# A minibinder for a Bacillota acyltransferase

The target is an acyltransferase from Bacillota, and the sequence used here may be a single domain of the enzyme. The site is a largely hydrophobic helical stretch near its N-terminus, flanked by basic side chains and bordered by loops.

Target sequence: MKIKDSVKVTLGRIRVRIFGVSAGSGVYIGKHCSLKGKQRITLDDSVIIRPYVQIWSGGGAVRIGEGSEVGERCRISIANSLKIGKKVLLSPNVYITDCDHEYRNVVVPVIDQGIVQKGQKVSIGDGSYIGINAVIVGNVEIGKHCVIGANSVVTKDVPDYSVAVGSPAKVIKKIN

Starting minibinder, 64 residues: GKYNVKNTPENVELLEIFAEYYKLDPEDTKKGKLTFVKDYTEEEKEEIEEEFEEILELMAERDQ

Computed backbone of the complex, before any changes:
């Protein structure tokens, strides 16, 4: 087991070099990940990217703070800005995007209207936990030490030290 | 399988690192071929082959 773990750590570091993203010391990227927009992606020290993660920057900066972990099969699609703080845990299958399709022109099919991405950004504060299958979409600031429940859809800000659940997610209690 | 991996100095270095950690023949590894020097179980060999193919695919996609 230890030899197998040591080899997997080495392969994760080889992947960091192949992807060519800005990465701190001790960063690990698991197998079958897809990172696009390498010049705009920064992974701080000790960040762990689990297998099958997609991080696609179409124009905006993506920064993942020290010691954070991106769970298996997470998908991140960023046009403007994503900042994930330190020691943030994303559970498996979390989806994060800062843009949506434009839809307000009722005489044009939605697929032909493009995306709404002006001024939108997503941030997740230090120490927060994002539950499995959660969706974070649009212009959202999640504060520090928050807990986002499994299967929640977060479309509005979540204050520091809060538990938010549901679709759409709502704060149901404070932590502390 | 075989991938169109460029023989850049960086790719050669990474394949040498891969070969050193798995105790593979480094010249074969640089040519995209695995030759096991260390005794591995069949399950271990399969895992190493899958990792190797994934690494080659990543290199080819990057260098495209």
């Amino acid at each position: 087991m230890k030899i197998k773990d040591s080899v997997k750590v080495t392969l994760g570091r080889i992947r960091v070099r192949i992807f060519g993203v800005s990465a701190g010391s001790g960063v690990y990227i698991g197998k079958h990940c897809s990172l696009k927009g390498k010049q705009r992606i920064t992974l701080d020290d000790s960040v762990i990217i689990r297998p099958y993660v997609q991080i696609w920057s179409g124009g905006g900066a993506v920064r993942i703070g020290e010691g954070s972990e991106v769970g298996e099969r997470c998908r991140i699609s960023i046009a403007n800005s994503l900042k994930i703080g330190k020691k943030v845990l994303l559970s498996p299958n979390v989806y994060i995007t800062d843009c949506d399709h434009e839809y307000r022109n009722v005489v044009v099919p939605v697929i032909d209207q493009g995306i709404v991405q002006k001024g939108q950004k997503v941030s997740i504060g230090d120490g927060s936990y994002i539950g499995i299958n959660a969706v974070i979409v649009g212009n959202v600031e999640i504060g520090k030490h928050c807990v986002i429940g499994a299967n929640s859809v977060v479309t509005k800000d979540v204050p520091d030290y809060s538990v938010a659940v549901g679709s759409p997610a709502k704060v149901i209690k404070k932590i502390n | 399988g075989k991938y169109n991996v460029k023989n850049t100095p960086e790719n050669v270095e990474l394949l040498e690192i891969f070969a050193e950690y798995y105790k593979l023949d480094p010249e074969d590894t640089k040519k995209g071929k695995l030759t096991f020097v260390k005794d591995y179980t069949e399950e271990e060999k399969e895992e190493i082959e899958e990792e190797f193919e994934e690494i080659l695919e990543l290199m080819a996609e990057r260098d495209q």

The binder meets the site with two helices. Helix 1 lies along the target's Val7, Thr10, Leu11, Ile14, Arg17 and Ile18. Helix 3 covers the target's Leu11, Arg15, Ile18 and Phe19 and reaches the loop carrying Lys31 and His32.

All structures and binding outcomes here are computed, and none is measured. Each design is made from, and compared with, the best one so far, called the incumbent.

## Tyr21→Lys + Leu58→Asp

The binder's Tyr21, in helix 1, rests on the target's Thr10, while Leu58, in helix 3, packs against the target's Arg15, Ile18 and Phe19. With both swapped for charged residues, predicted affinity decreases sharply, and no reliable pose emerges. A short carboxylate is probably a poor substitute for leucine on a greasy surface, but the two swaps cannot be judged separately.

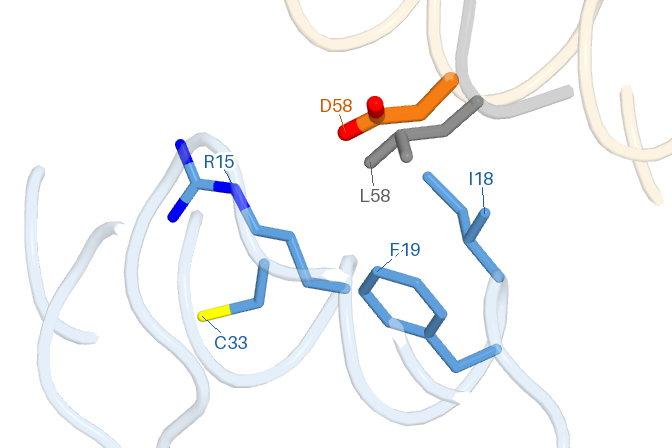
Leu58→Asp, with the old side chain in gray, the new one in orange and the target's Arg15, Ile18, Phe19 and Cys33 in blue. The close-ups each come from a single predicted structure, whose polar contacts are dashed; the description keeps to bonds found in a majority of the models.

## Glu54→Lys

Glu54 in the binder's helix 3 forms a salt bridge with the target's Arg15, leans on Lys31 and hydrogen-bonds to the backbone of His32. Reversing its charge sends computed binding far down. The binder no longer finds a dependable placement, probably because lysine forfeits the salt bridge and brings a positive charge between two others.

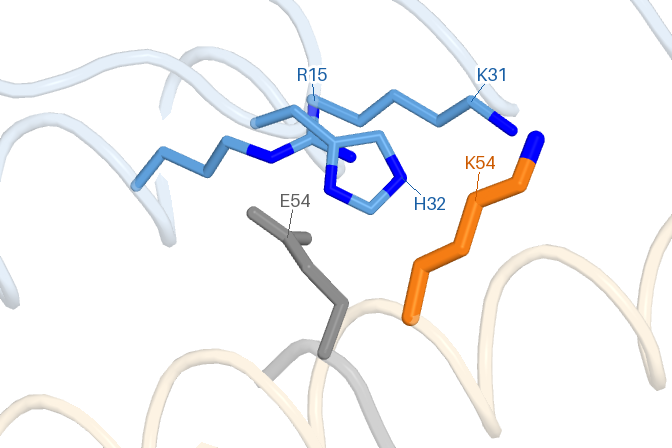
Glu54→Lys beside the target's Arg15, Lys31 and His32.

## Arg62→Met

Near the binder's C-terminus, Arg62 of helix 3 packs against the target's Ile18. The methionine design underperforms in silico. Met62 keeps that contact and adds the target's Phe19, and the binder's Tyr21 gains the target's Val7, so lost packing does not explain the result. Arginine may suit the edge of this patch because it combines an aliphatic stem with a water-compatible tip.

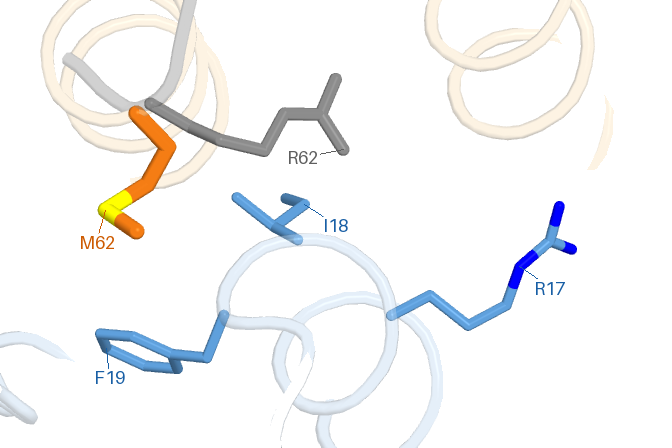
Arg62→Met near the target's Arg17, Ile18 and Phe19.

## Met59→Tyr

The binder's Met59, also in helix 3, is another partner of the target's Ile18. Tyrosine here causes a large decrease in predicted affinity and leaves the pose uncertain. Methionine can bend around a branched neighbor, whereas a broad, rigid ring may not fit the same space.

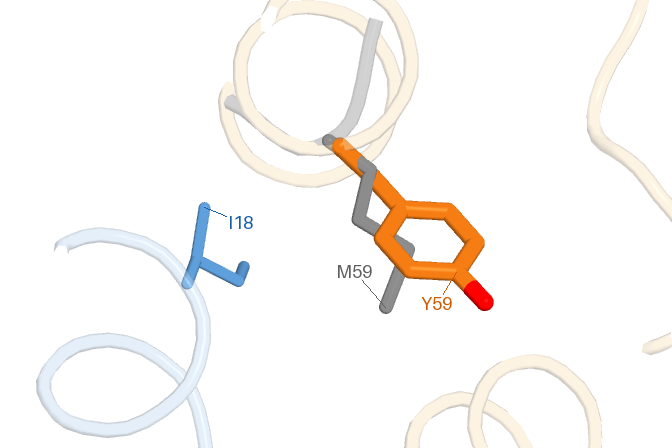
Met59→Tyr next to the target's Ile18.

## Leu58→Ala

This swap trims the binder's Leu58, which spans the target's Arg15, Ile18 and Phe19, to a methyl group. Computed binding goes down steeply, and no convincing complex is modelled. Since alanine adds no charge and is comfortable in a helix, the likely cause is the loss of leucine's hydrophobic bulk.

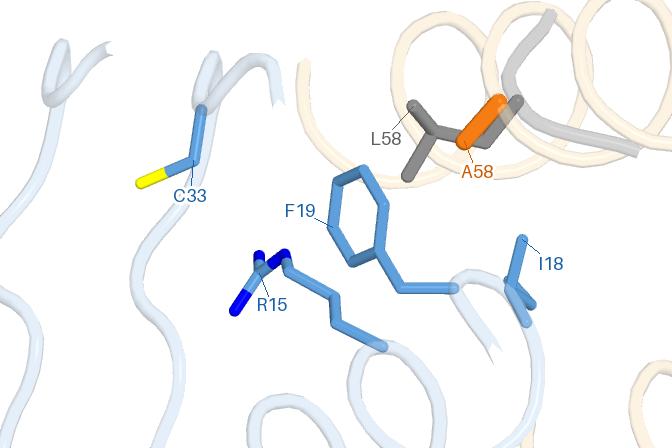
Leu58→Ala facing the target's Arg15, Ile18, Phe19 and Cys33.

## Ile55→Val

Ile55, in the binder's helix 3, touches the target's Ile18, and valine is one carbon smaller. Predicted affinity is essentially unchanged, and the starting design remains the incumbent.

The pose does shift, with Val55 now meeting the target's Leu11. In helix 1, Glu10 picks up the target's Arg17, and Glu13 and Ile17 reach the target's Thr10. Meanwhile the binder's Leu14 leaves the target's Arg17 and Ile18, and its Ile17 leaves the target's Ile14. The gains and losses appear to cancel.

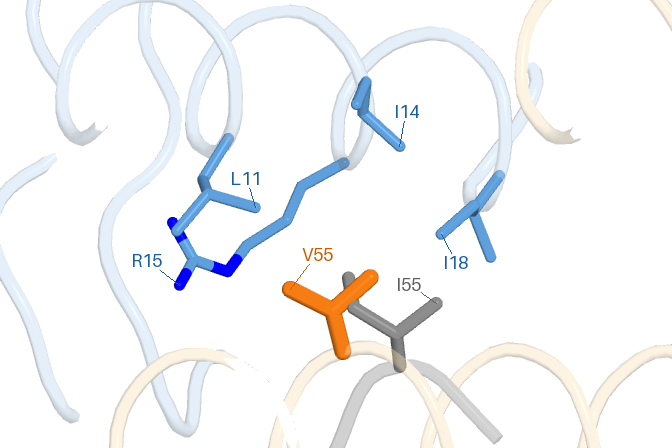
Ile55→Val among the target's Leu11, Ile14, Arg15 and Ile18.

## Tyr21→Ala + Phe52→Tyr

The binder's Tyr21 lies on the target's Thr10, while Phe52, in helix 3, has no lasting contact with the target. Together the swaps increase predicted affinity, and this design becomes the incumbent.

Ala21 still touches the target's Thr10, and Tyr52 stays out of the interface, so the contacts offer no clear explanation. Alanine might stabilize helix 1, or the new hydroxyl might help the binder's own fold, but neither swap can claim the credit alone.

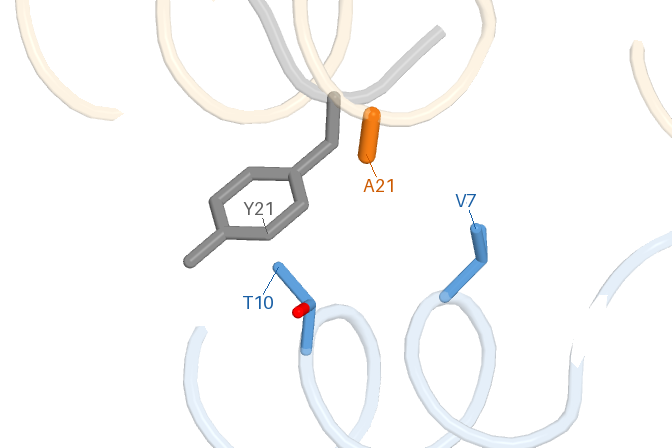
Tyr21→Ala beside the target's Val7 and Thr10.

## Leu58→Phe

An aromatic ring replaces the binder's Leu58 against the target's Arg15, Ile18 and Phe19. The design underperforms in silico by a wide margin. Phe58 holds the target's Ile18 and Phe19 but misses Arg15, and the binder's Arg62 loses the target's Ile18. Taken with the alanine result, this suggests that the position calls for a particular size and shape as well as hydrophobicity.

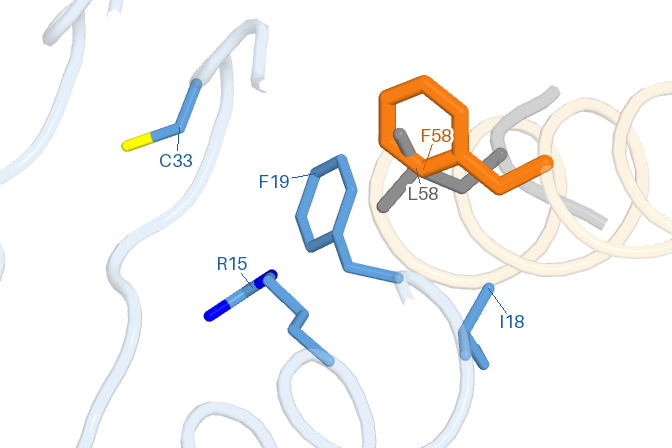
Leu58→Phe against the target's Arg15, Ile18, Phe19 and Cys33.

## Glu10→Asp + Arg62→Phe

Glu10, in the binder's helix 1, only grazes the target's Arg17, and Arg62 rests on the target's Ile18. With both swaps, computed binding goes down heavily. Asp10 remains a marginal contact, while Phe62 packs on the target's Ile18 and Phe19. The resemblance to methionine at 62 casts suspicion on the phenylalanine, although aspartate could also weaken helix 1.

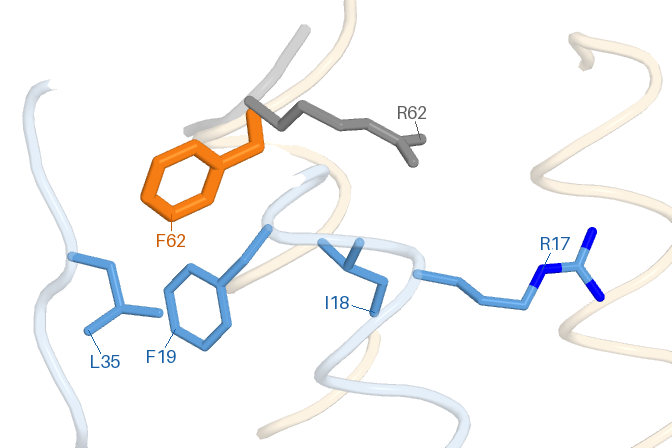
Arg62→Phe near the target's Arg17, Ile18, Phe19 and Leu35.

## Tyr22→Phe

In the incumbent, Tyr22 of helix 1 sits against the target's Ile3, Val7 and Leu11. Removing its hydroxyl increases predicted affinity, making this the new incumbent. Phe22 keeps the same partners. All are aliphatic, so the ring probably preserves the packing while avoiding the cost of drawing a polar group out of water.

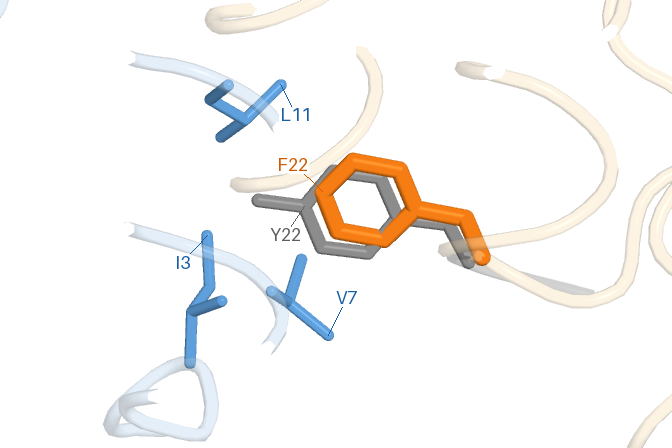
Tyr22→Phe against the target's Ile3, Val7 and Leu11.

## Glu47→Phe

The binder's Glu47, in helix 3, lies against Met1 and Ile3 at the target's N-terminus. Computed binding holds about level with phenylalanine, and the incumbent stays. The ring touches the same residues, which may be too exposed or mobile to reward a more hydrophobic partner.

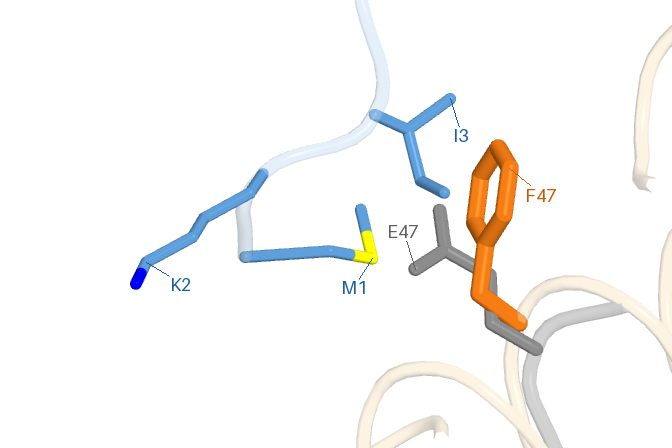
Glu47→Phe beside the target's Met1, Lys2 and Ile3.

## Leu58→Glu

Here glutamate takes the place of the binder's Leu58, which contacts the target's Arg15, Ile18 and Phe19. Predicted affinity decreases. Glu58 packs on the target's Arg15 and Ile18 and forms a salt bridge with Arg15, but it gives up Phe19.

The binder's Glu54 loses its own bridge to that arginine while engaging the target's His32 more closely, and the binder's Ile55 gains packing on the target's Arg15. In effect one salt bridge replaces another, which apparently cannot repay the lost hydrophobic contact.

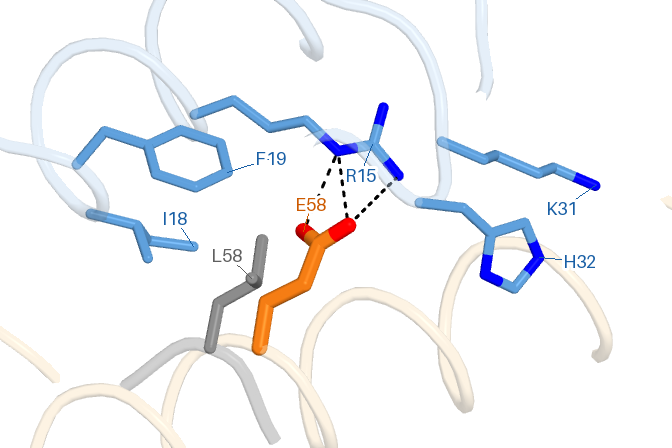
Leu58→Glu among the target's Arg15, Ile18, Phe19, Lys31 and His32.

## Glu13→Asp + Phe22→Asp

In the binder's helix 1, Glu13 forms a salt bridge with the target's Arg17, and Phe22 covers the target's Ile3, Val7 and Leu11. The double swap underperforms the incumbent in silico. Asp13 keeps its bridge, but Asp22 merely brushes the target's Val7 and Leu11, and the binder's Glu51 loses a bridge to the target's Lys31. Uncovering the hydrophobic patch is the likelier cause, though the design does not isolate it.

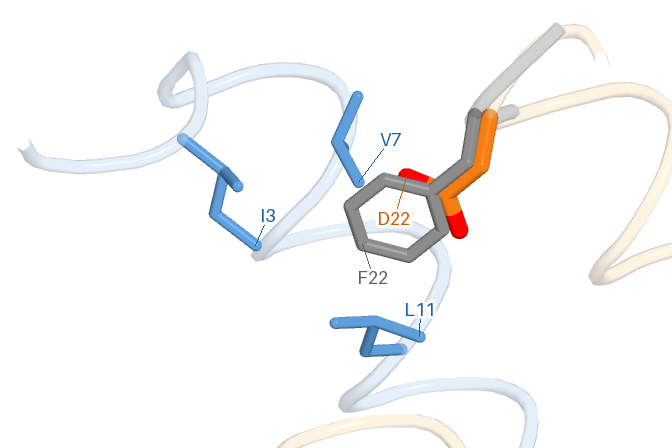
Phe22→Asp facing the target's Ile3, Val7 and Leu11.

## Ile17→Ala + Arg62→Phe

The binder's Ile17, in helix 1, packs on the target's Ile14, and its Arg62 on the target's Ile18. Swapping both brings a large decrease in predicted affinity. Ala17 hardly reaches the target's Thr10 and Ile14, Phe62 contacts the target's Ile18 and Phe19, and the bridge from the binder's Glu51 to the target's Lys31 disappears. Either swap could be responsible: one thins the hydrophobic packing, and the other repeats a suspect change at 62.

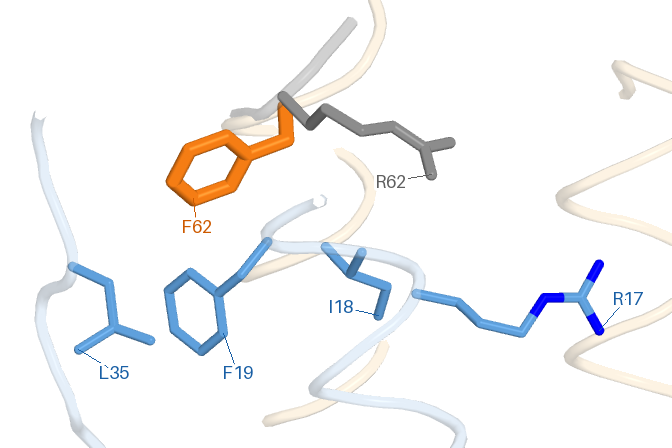
Arg62→Phe beside the target's Arg17, Ile18, Phe19 and Leu35.

## Glu54→Asp

This swap shortens the binder's Glu54, the acid that engages the target's Arg15, Lys31 and His32 backbone. Computed binding goes up, and the design takes over as incumbent.

Asp54 retains all of these interactions. Elsewhere, the binder's Leu14 gains the target's Ile18 as Ile55 loses it, and the binder's Glu51 drops its bridge to the target's Lys31. These exchanges do not clearly account for the gain. Perhaps aspartate, with one less rotatable bond, presents the same charge at a smaller cost in flexibility.

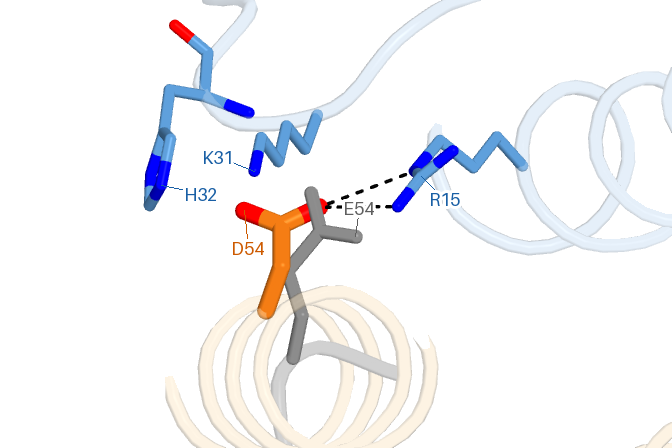
Glu54→Asp beside the target's Arg15, Lys31 and His32.

## Tyr40→Phe

Tyr40 lies in a binder loop and makes no persistent contact with the target. Without its hydroxyl, the design performs much like the incumbent in silico and is not kept. Phe40 makes no persistent contact either, so the swap probably goes unnoticed at the interface.

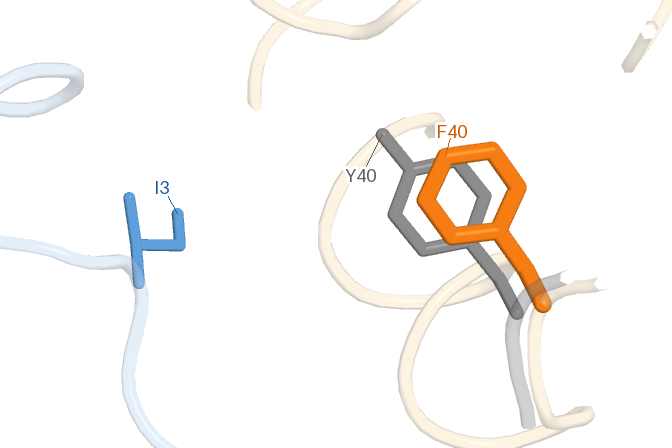
Tyr40→Phe with the target's Ile3.

## Glu47→Tyr

In the current incumbent, Glu47 touches the target's Ile3. Tyrosine leaves predicted affinity about where it was, so glutamate stays. Tyr47 reaches both Met1 and Ile3 of the target, but as with phenylalanine, a ring at this edge seems to add little.

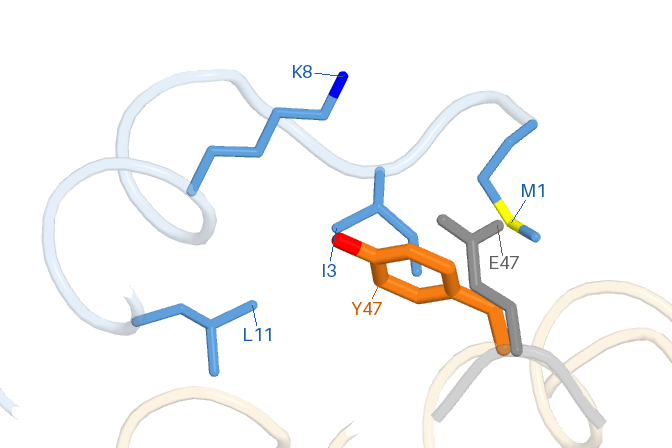
Glu47→Tyr near the target's Met1, Ile3, Lys8 and Leu11.

## The best design

The best design carries Tyr21→Ala + Tyr22→Phe + Phe52→Tyr + Glu54→Asp. It far outperforms the starting design in silico, and its interface is modelled with confidence.

Final sequence: GKYNVKNTPENVELLEIFAEAFKLDPEDTKKGKLTFVKDYTEEEKEEIEEEYEDILELMAERDQ

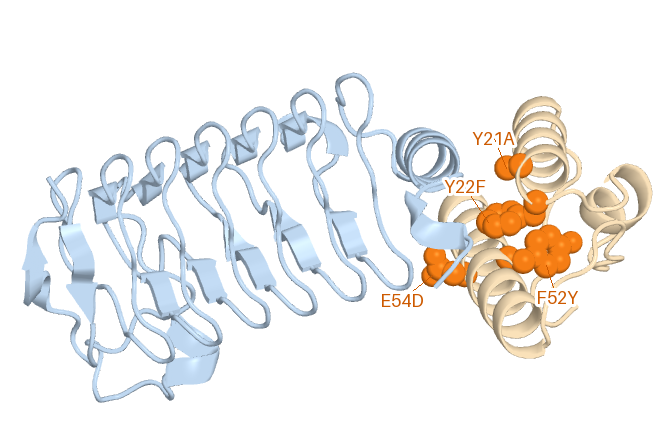
The whole final complex, with the target in pale blue, the binder in pale orange and the side chains that differ from the start as orange spheres.

## What this target wants from a binder

The predictions favor closely fitted hydrophobic side chains along the target's helical face. Leucine at binder position 58, against the target's Arg15, Ile18 and Phe19, is preferred to smaller, aromatic or acidic replacements. Beside it, on the target's Ile18, they favor methionine over tyrosine at 59 and arginine over the hydrophobic residues tried at 62.

In helix 1, phenylalanine is the favored cover at 22 for the target's Ile3, Val7 and Leu11, and alanine appears sufficient at 21. The binder's Leu14, Ile17 and Phe18 gather around the target's Ile14, although none is tested alone.

The predictions also favor an acid at binder position 54, preferably aspartate, facing the target's Arg15 and the Lys31–His32 loop. Other modelled salt bridges join the binder's Glu10 and Glu13 to the target's Arg17, Glu50 to the target's Lys31, and Glu51 to the target's Arg15. Binder positions 40, 47 and 55 tolerate the swaps tried without benefiting.

On this computed evidence, avoid a positive charge at 54, a ring at 58 or 59, and acids in place of hydrophobic packing at 58 and probably 22. Extra contacts alone, as position 62 shows, do not ensure higher predicted affinity.